The binder covers a mostly helical surface of a bacterial DNA-directed DNA polymerase, where a patch of phenylalanine, isoleucine and leucine side chains lies among arginines, lysines and an aspartate.

Target sequence: MVYLIHGDNLLESFESLKNTTAGKDCTVFGGKNFNGADFKMAAKSLSLFGEAPCLVVKDFLKDKPDSKIVKDILDFLETNHLVYNLIIFYESHKVDLKAPLFQWILKNGKILFFPQPNKPQLKKWILERLQAENFSIENEALEMLAEGYKNDLWGLKNELQKLVLYRLDEKKINQDDLDRLSFPNEEKSIFELGDALGYRNAQRSLKVLAGLVDRGVSLGYITLMVARQLRLLIMTKILGLEGKKIVEIQKRLGLPPFVVQRLYQEAGSFSLDELKSAFSTLILNDAAIKKGKRLPRLSLDLWVDQLCFRSSGRG

Starting minibinder, 67 residues: MKKKLSELSKEERGDYMVKVLVKNFGISEELAKEMAKAWVDESPESFLLRMGFTPSEIEKEYEEYQK

Predicted structure:
Amino acid sequence: MVYLIHGDNLLESFESLKNTTAGKDCTVFGGKNFNGADFKMAAKSLSLFGEAPCLVVKDFLKDKPDSKIVKDILDFLETNHLVYNLIIFYESHKVDLKAPLFQWILKNGKILFFPQPNKPQLKKWILERLQAENFSIENEALEMLAEGYKNDLWGLKNELQKLVLYRLDEKKINQDDLDRLSFPNEEKSIFELGDALGYRNAQRSLKVLAGLVDRGVSLGYITLMVARQLRLLIMTKILGLEGKKIVEIQKRLGLPPFVVQRLYQEAGSFSLDELKSAFSTLILNDAAIKKGKRLPRLSLDLWVDQLCFRSSGRG
Amino acid sequence: MKKKLSELSKEERGDYMVKVLVKNFGISEELAKEMAKAWVDESPESFLLRMGFTPSEIEKEYEEYQK
């Protein structure tokens, strides 16, 4: 049986691959070093002890092979009766319907297509995953997750795991949980805020903050993102003061080199005591806001201004 | 005895929060107690997520604490 698994929904494509190959030892082919002769040999092989071959070919069409290679593989599939073999073409993109391999599999095998979901489909996906964990979700929280992750199902899966962990006892997710814990797809604007804070630019920081608020990003979520940035800056600063190199810091934090280089540069603008004080104040203000003792927007604006302020005198 | 993080008593939550703040941020024990007290009505998971930890980092941190 020959399958094509394709589409831009990489999470569902991967889950379909896992289900289709469950309980089988599969030989994986593909990438830049695809070898047609090795593929054909593996496809013709029979275990003397009764297992038909299971073959997975990754991104065969995505790597844009020579038309001769494609024709050779199609001729092999057409002329060989591989009824008991499991052959899966696993493509990390939407395959062109006119592709000769697509047309051959359409006629002789099975096509499994996993497009990016629309918003209603994404909500259904969220509800099904939460139901499997015996969780419920408020409609407002469901709307926010679907909108925030409409192009990032891996991120959504990870976010749902965080929310499930957070609400293990209640088994119910509400809007406040998202306002406090979730990171929507507004990462570019949050990075801009972190960058402006890192260069101690109060005017730019307040402008970026205002833009986030104007687009409807909750102050609770903005505070959570700033807290994460401060945590990363503190950790980078501590490790840098211990003499650790960038490579060592990125391994410790699990972050890409570019991100660690930026954190290291930004941390240089602050003393460790300044970062600790800013972090402690942010977290204490957040608790006071939740108890109704401080105004949310004013407190965050003052915090930004205070963090960015530089004494003209040196002690 | 191995407890889940969600099974900690309110006093145990406070003690854990203080140890996390001291260990991970180098914050003084006195300030860490103030911060933990300000969050005393919240779960330790909520506290740690608010401090910028991911769920996997929380699991790892708590596993190390139990040792």
């Amino acid at each position: 049986m020959v399958y094509l698994i394709h589409g831009d929904n990489l999470l569902e494509s991967f889950e379909s691959l896992k289900n289709t190959t469950a309980g089988k030892d599969c030989t994986v082919f593909g990438g830049k070093n695809f070898n047609g002769a090795d593929f054909k040999m593996a496809a013709k092989s029979l275990s003397l002890f009764g297992e038909a071959p299971c073959l997975v070919v990754k991104d065969f069409l995505k790597d844009k092979p020579d038309s001769k290679i494609v024709k050779d593989i199609l001729d092999f599939l057409e002329t060989n009766h591989l009824v008991y073999n499991l052959i899966i073409f696993y493509e990390s993109h939407k395959v062109d319907l006119k592709a000769p391999l697509f047309q051959w599999i359409l006629k002789n095998g099975k096509i499994l297509f996993f497009p990016q979901p629309n918003k209603p489909q994404l909500k259904k996906w969220i509800l099904e995953r939460l139901q499997a964990e015996n969780f419920s979700i408020e409609n407002e929280a469901l709307e926010m997750l679907a909108e925030g992750y409409k192009n990032d199902l891996w991120g959504l899966k990870n976010e749902l795991q965080k929310l499930v962990l957070y609400r293990l006892d209640e088994k119910k997710i509400n809007q406040d949980d998202l306002d406090r814990l979730s990171f929507p797809n507004e990462e570019k604007s949050i990075f801009e805020l972190g960058d402006a804070l890192g260069y101690r630019n109060a005017q730019r920081s307040l402008k970026v903050l205002a833009g986030l608020v104007d687009r409807g990003v909750s102050l609770g979520y903005i505070t959570l993102m700033v807290a994460r940035q401060l945590r990363l800056l503190i950790m980078t600063k501590i490790l840098g003061l211990e003499g650790k190199k960038i490579v060592e810091i990125q391994k410790r934090l699990g972050l890409p080199p570019f991100v660690v280089q930026r954190l290291y540069q930004e941390a240089g603008s602050f003393s460790l005591d300044e970062l600790k004080s800013a972090f402690s104040t942010l977290i204490l203000n957040d608790a006071a806001i939740k108890k109704g003792k401080r105004l949310p927007r004013l407190s965050l604006d003052l915090w930004v201004d205070q963090l960015c302020f530089r004494s003209s005198g040196r002690g | 005895m191995k407890k889940k993080l969600s099974e900690l008593s309110k006093e145990e939550r406070g003690d854990y929060m203080v140890k996390v703040l001291v260990k991970n941020f180098g914050i003084s024990e006195e300030l860490a107690k103030e911060m933990a007290k300000a969050w005393v009505d919240e779960s330790p998971e909520s506290f740690l997520l608010r401090m910028g930890f991911t769920p996997s980092e929380i699991e790892k941190e708590y596993e190390e604490y139990q040792k």

At the outset, binder Phe25, Met35, Trp39 and Met51 cover the nonpolar patch formed by target Ile234, Phe279, Ile283 and Leu284, while binder Glu42, Arg50 and Glu57 form salt bridges around it. All structures and outcomes here are computed predictions, not measurements. Each variant is built on the template, meaning the best design so far.

## Variant 1

The substitutions are Asn24→Trp + Glu42→Tyr + Ser46→Leu. Asn24 in helix 1 grazes target Ile238, loop residue Glu42 pairs with target Lys290, and Ser46 in helix 3 has no regular partner.

Against the template, this set likely loses on binding and is dropped. The variant cannot be placed reliably on the target, so loss of the salt bridge is only one possible cause.

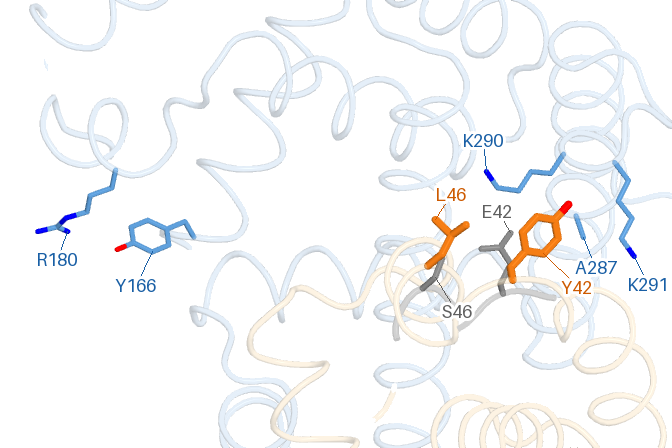
Glu42→Tyr and Ser46→Leu, with old side chains gray, new ones orange, and target Tyr166, Arg180, Ala287, Lys290 and Lys291 blue. Only one of the repeated predictions is pictured each time, with dashes for its possible hydrogen bonds; the text follows the consensus of the predictions, so the two can differ.

## Variant 2

In Ile27→Phe + Glu45→Met, the loop isoleucine lightly brushes target Phe279 and Ser280, and the helix 3 glutamate makes no lasting contact.

Entry note: this variant is predicted to bind far more tightly than the template, and replaces it. Phe27 rests against target Lys276, Phe279 and Ser280, while Met45 finds no partner. The larger ring plausibly fills space that isoleucine leaves open, though the two substitutions are not tested separately.

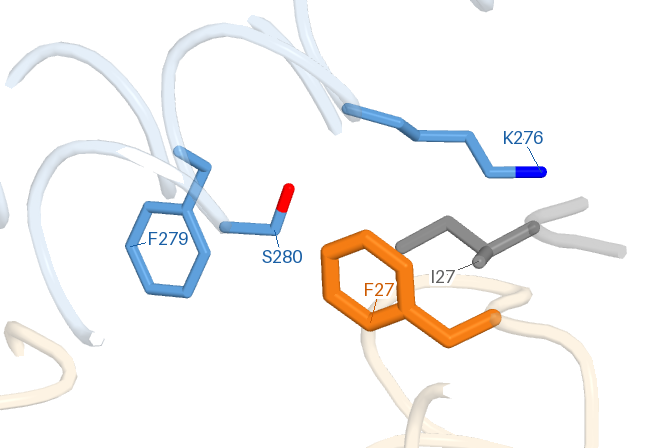
Ile27→Phe beside target Lys276, Phe279 and Ser280.

## Variant 3

Gly52→Tyr + Phe53→Tyr alters the loop after helix 3. The Gly52 backbone hydrogen-bonds to target Arg228, and Phe53 lies against target Arg231.

The binder with this pair should bind far less avidly than the template, which stays. It settles differently, with Tyr52 on target Arg231 and Tyr53 on Phe183 and Arg228, and binder Trp39 loses its hydrogen bond to the target Ile283 backbone. The loop may be unable to take a ring in place of glycine without displacing the binder.

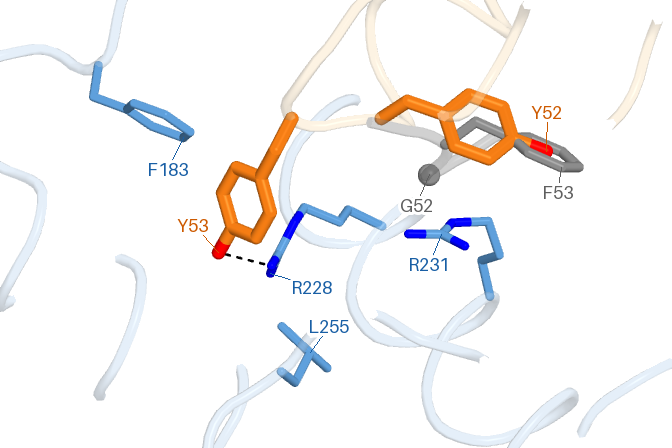
Gly52→Tyr and Phe53→Tyr with target Phe183, Arg228, Arg231 and Leu255, the old binder overlaid on the new pose.

## Variant 4

The substitutions are Phe25→Pro + Glu57→Asp. Phe25 in helix 1 sits against target Arg231, Ile234 and Phe279, and Glu57 in helix 4 forms salt bridges with target Arg228 and Arg231.

With these in place, the binder is predicted to fall far below the template. No dependable binding arrangement emerges. Proline removes the ring and may distort the helix, while the shorter aspartate may not reach both arginines.

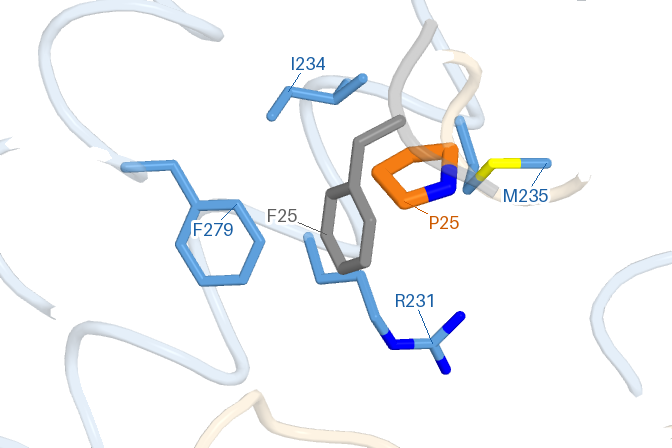
Phe25→Pro near target Arg231, Ile234, Met235 and Phe279.

## Variant 5

Phe25→Asp + Phe27→Leu + Arg50→Gly replaces both phenylalanines that meet target Phe279, along with the helix 3 arginine paired with target Asp286.

Against the template, the combination likely loses heavily on binding. Its position on the target is unresolved. A charge beside the nonpolar patch, the missing rings and the removed salt bridge could each contribute.

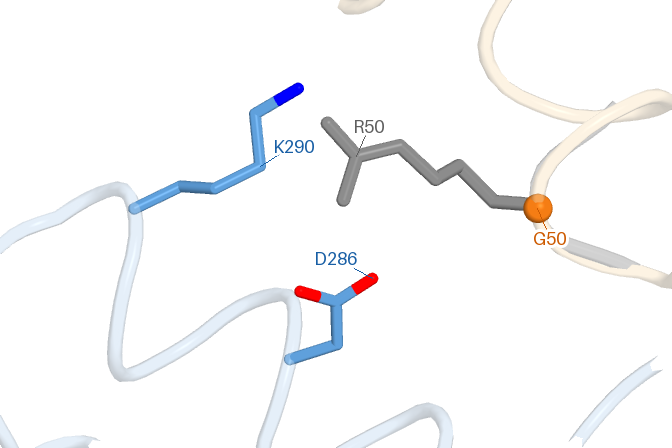
Arg50→Gly with target Asp286 and Lys290, the variant overlaid on the earlier design's pose.

## Variant 6

Ser43→Leu + Ser46→Asn + Leu49→Lys changes helix 3 and the loop before it. Neither serine holds the target consistently, and Leu49 just reaches target Leu224.

Entry note: this variant is computed to bind less tightly than the template. Leu43 and Asn46 remain unengaged, Lys49 still skims Leu224, and binder Met35 loses contact with target Phe279. These small differences do not clearly explain the decline.

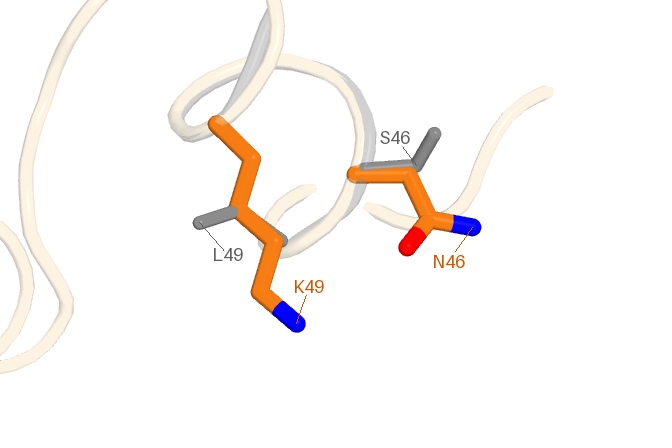
Leu49→Lys and Ser46→Asn, the old binder overlaid on the new pose, with no target residue near enough to draw.

## Variant 7

Phe27→Asp + Gly52→Glu puts acids in two loops. Phe27 contacts target Lys276, Phe279 and Ser280, and Gly52 bonds through its backbone to target Arg228.

The binder with both acids should bind far less avidly than the template. The model offers no trustworthy placement. Aspartate is probably a poor replacement for a ring beside Phe279, and position 52 may again miss the flexibility of glycine.

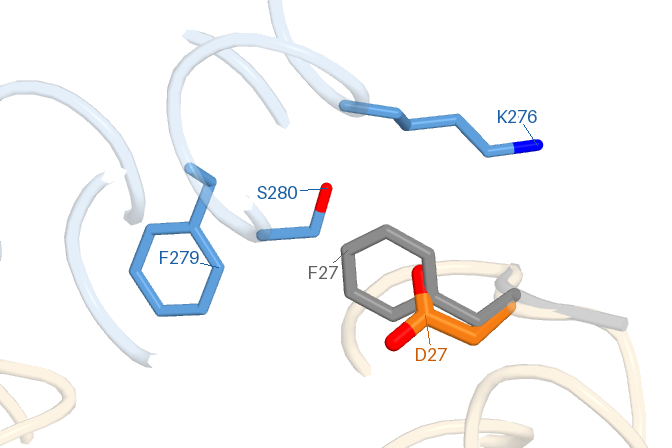
Phe27→Asp with target Lys276, Phe279 and Ser280, the variant overlaid on the earlier design's pose.

## Variant 8

The substitutions are Met35→Thr + Arg50→Met + Thr54→Asn. Met35 in helix 2 spans target Phe279, Ser280, Ile283 and Leu284. Arg50 pairs with target Asp286, and loop residue Thr54 grazes target Arg228.

With these in place, the binder is expected to underperform the template by a wide margin. Thr35 retains only Ile283, Asn54 changes little, and binder Glu42 loses its salt bridge to target Lys290. Met50 lies along target Thr223, Leu282, Ile283 and Asp286, which apparently cannot offset the lost charge pairs and reduced coverage at position 35.

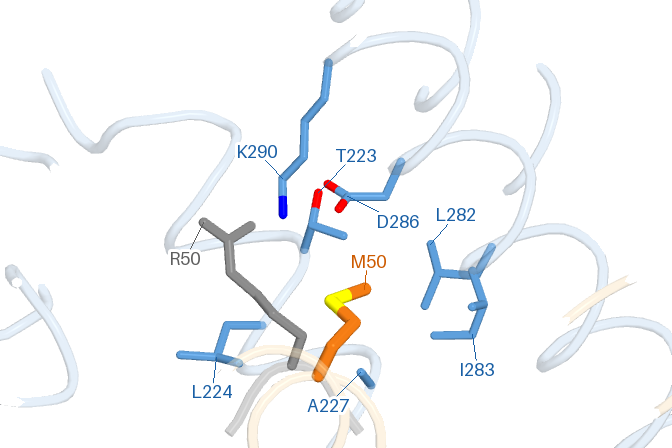
Arg50→Met among target residues including Thr223, Leu282, Ile283 and Asp286.

## Variant 9

In Leu49→Ile + Glu57→Pro + Glu59→Met, the leucine brushes target Leu224, Glu57 bridges target Arg228 and Arg231, and Glu59 in helix 4 has no stable partner.

Against the template, this set likely loses badly on binding. The new residues make only glancing contacts: Ile49 with target Gly148 and Leu224, Pro57 with Asp179, and Met59 with Met144. Losing the arginine salt bridges is a plausible cause, perhaps compounded by proline in the helix.

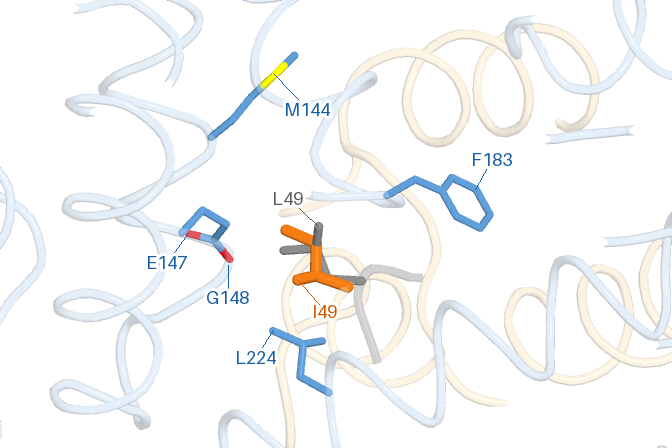
Leu49→Ile with target Met144, Glu147, Gly148, Phe183 and Leu224.

## Variant 10

Met45→Glu + Ser56→Glu restores the starting residue at 45 and adds an acid to helix 4. Neither old side chain touches the target consistently.

Entry note: predicted binding is weaker than the template's. Neither glutamate engages the target, so the contacts give no explanation. Added negative charge may matter, and Met45 may have contributed to the gain in variant 2.

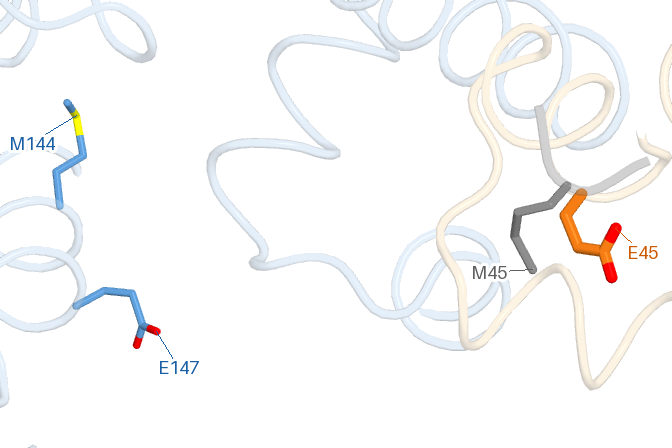
Met45→Glu with target Met144 and Glu147.

## Variant 11

The substitutions are Arg50→Tyr + Phe53→His + Glu57→Leu. Arg50 pairs with target Asp286, Phe53 leans on Arg231, and Glu57 pairs with Arg228 and Arg231.

The binder with these changes should bind far less avidly than the template. It moves on the surface, with Tyr50 only skimming target Arg231 and Phe279, His53 disengaged, and Leu57 grazing target Leu253. Binder Phe27, Met35 and Trp39 also lose contacts, suggesting that the replaced residues help keep the nonpolar core aligned.

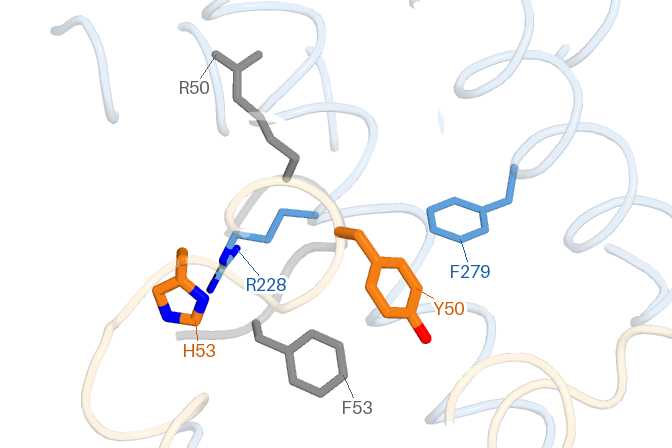
Arg50→Tyr and Phe53→His with target Arg228 and Phe279, the old binder overlaid on the new pose.

## Variant 12

In Asn24→Asp + Met51→Leu, the asparagine lightly meets target Ile234, Met235 and Ile238, and the helix 3 methionine rests on target Phe279 and Ile283.

With this pair in place, the binder is predicted to outperform the template, and both substitutions carry forward. Leu51 keeps the same partners, Asp24 grazes Ile238, and binder Glu34 gains contact with target Leu284 as Glu42 loses its packing against target Lys290. Leucine may fit with less cost in flexibility, or aspartate may suit the nearby basic residues. The contacts do not settle which.

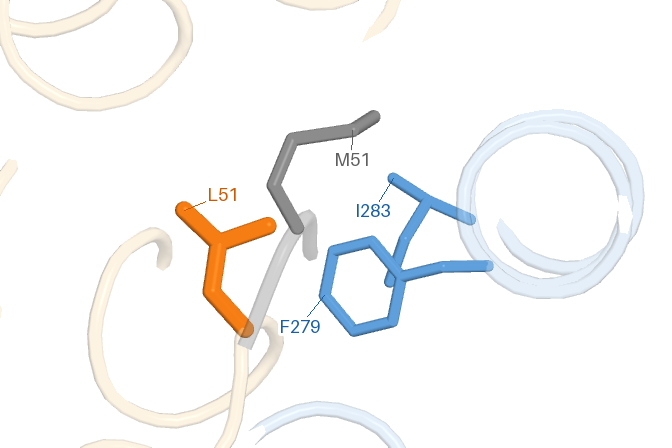
Met51→Leu beside target Phe279 and Ile283.

## Variant 13

The substitutions are Trp39→Tyr + Leu48→Gln. Trp39 in helix 2 hydrogen-bonds to the target Ile283 backbone and covers Ile283, Asp286, Ala287 and Lys290. Leu48 in helix 3 has no regular target partner.

Against the template, the pair likely loses on binding. Tyr39 keeps both interactions with Ile283 and hydrogen-bonds to Asp286, but no longer covers Ala287 or Lys290. Gln48 stays unengaged. In this setting the smaller ring may cost more than the new bond returns, or Gln48 may disturb the binder itself.

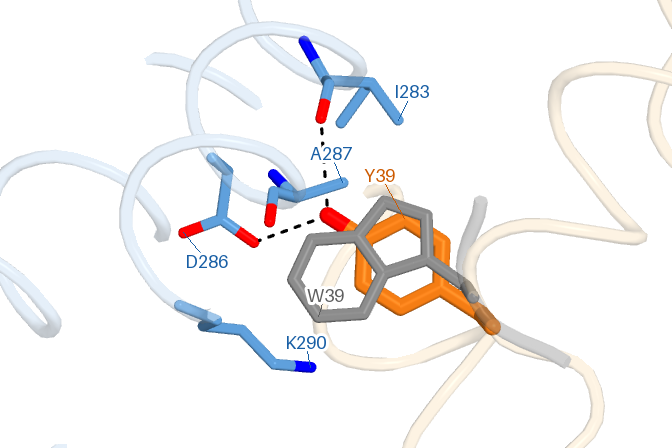
Trp39→Tyr with target Ile283, Asp286, Ala287 and Lys290.

## Variant 14

Trp39→Tyr + Phe47→Gln + Leu48→Gln repeats the previous pair with another helix 3 substitution. Trp39 lies over target Ile283 and its neighbours, while neither Phe47 nor Leu48 makes lasting target contact.

Entry note: this variant is predicted to bind more tightly than the template, and takes its place. Tyr39 contacts Ile283 and hydrogen-bonds to target Asp286. Binder Asp24 gains contact with target Met235 and a salt bridge to Arg252, the Gly52 backbone switches from target Arg228 to Arg231, and Leu51 leaves Ile283.

Phe47→Gln is the only difference from variant 13, so it accounts for the reversal in this background. Neither glutamine engages the target, which suggests an indirect effect, perhaps through how the binder's helices sit together.

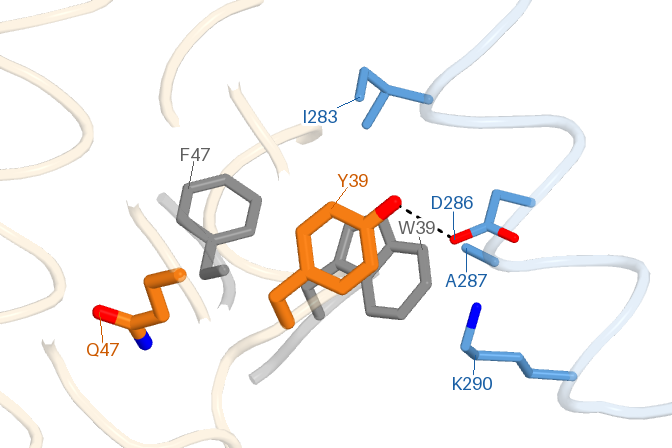
Trp39→Tyr and Phe47→Gln with target Ile283, Asp286, Ala287 and Lys290.

## Variant 15

The substitutions are Asp24→Ser + Arg50→Glu + Phe53→Asp. Asp24 meets target Met235 and Arg252, and Phe53 rests on Arg231. In this template Arg50 lies against target Leu168 and pairs with Asp169, close to the like charge of Lys290.

With these in place, the binder is expected to trail the template by a long way. It repositions, with Ser24 brushing target Ile238 and neither new acid finding a partner. Binder Tyr39, Leu51 and Gly52 lose interactions too. Removing several anchors together probably unseats the interface, despite some new packing elsewhere.

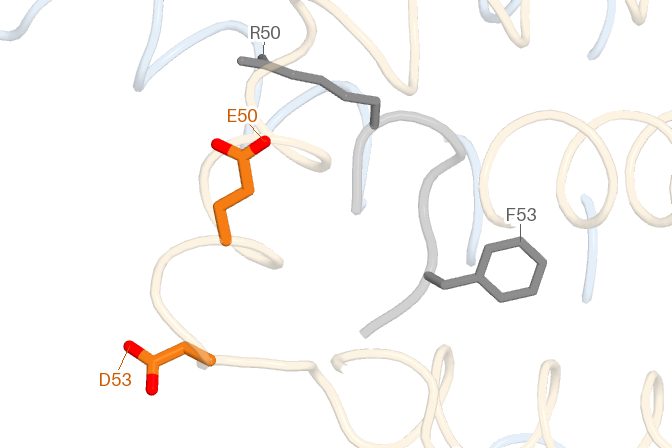
Arg50→Glu and Phe53→Asp, the old binder overlaid on the new pose, with no target residue near enough to draw.

## Variant 16

In Glu34→Ser + Arg50→Glu, the helix 2 glutamate lies against target Leu284, and the arginine contacts target Leu168 and Asp169.

The binder with this pair should bind far less avidly than the template. Ser34 scarcely reaches Leu284. Glu50 pairs with target Lys290 but sits near Asp286, and binder Asp24 and Glu61 both lose their salt bridges to target Arg252. Repulsion and lost contacts probably outweigh the new charge pair.

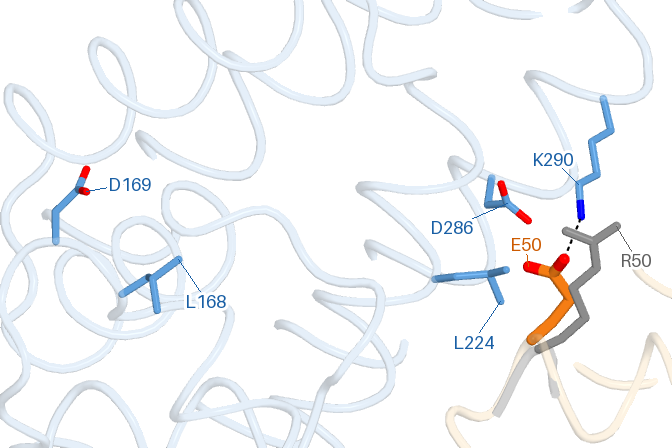
Arg50→Glu with target Leu168, Asp169, Leu224, Asp286 and Lys290.

## Variant 17

The substitutions are Ala38→Gly + Glu61→Arg. Ala38 in helix 2 grazes target Ala287, and Glu61 in helix 4 pairs with target Arg252.

Against the template, the pair likely ties on binding and is not adopted. Gly38 still skims Ala287, and Arg61 just reaches target Met235. The salt bridges to Arg252 disappear, while binder Phe25 and Phe53 gain contact with Met235, and Met35 with target Phe279. The added nonpolar packing may balance the loss.

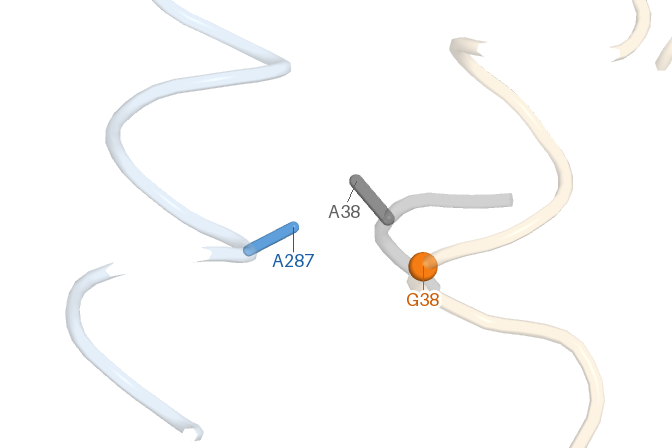
Ala38→Gly beside target Ala287.

## The resulting design

Variant 14 is the overall best and is predicted to bind far better than the start, with a confidently modelled interface. It carries Asn24→Asp + Ile27→Phe + Trp39→Tyr + Glu45→Met + Phe47→Gln + Leu48→Gln + Met51→Leu.

Final sequence: MKKKLSELSKEERGDYMVKVLVKDFGFSEELAKEMAKAYVDESPMSQQLRLGFTPSEIEKEYEEYQK

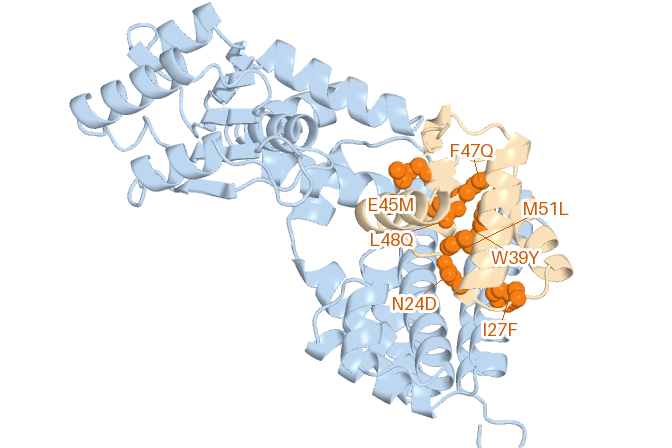
The whole final complex, with the target pale blue, the binder pale orange, and side chains that differ from the start as orange spheres.

## What this target wants

The predictions favor large nonpolar side chains over target Phe279, Ile283 and Leu284: phenylalanines at binder positions 25 and 27, methionine at 35 and leucine at 51. Position 39 suits an aromatic ring that can hydrogen-bond, with tyrosine coming out ahead only alongside Gln47. Positions with little direct contact, such as 47 and possibly 45, therefore deserve attention too.

Around that core, they favor Gly52, Phe53 and Glu57 facing target Arg228 and Arg231, and an arginine at 50 within reach of target Asp169 or Asp286. The salt bridges from binder Asp24 and Glu61 to target Arg252 appear more dispensable.

They disfavor acids in place of the interface phenylalanines or Arg50, prolines in the contacting helices, bulk at 52, and a short side chain at 35. Each of these appears only together with other substitutions, so its individual cost remains an inference.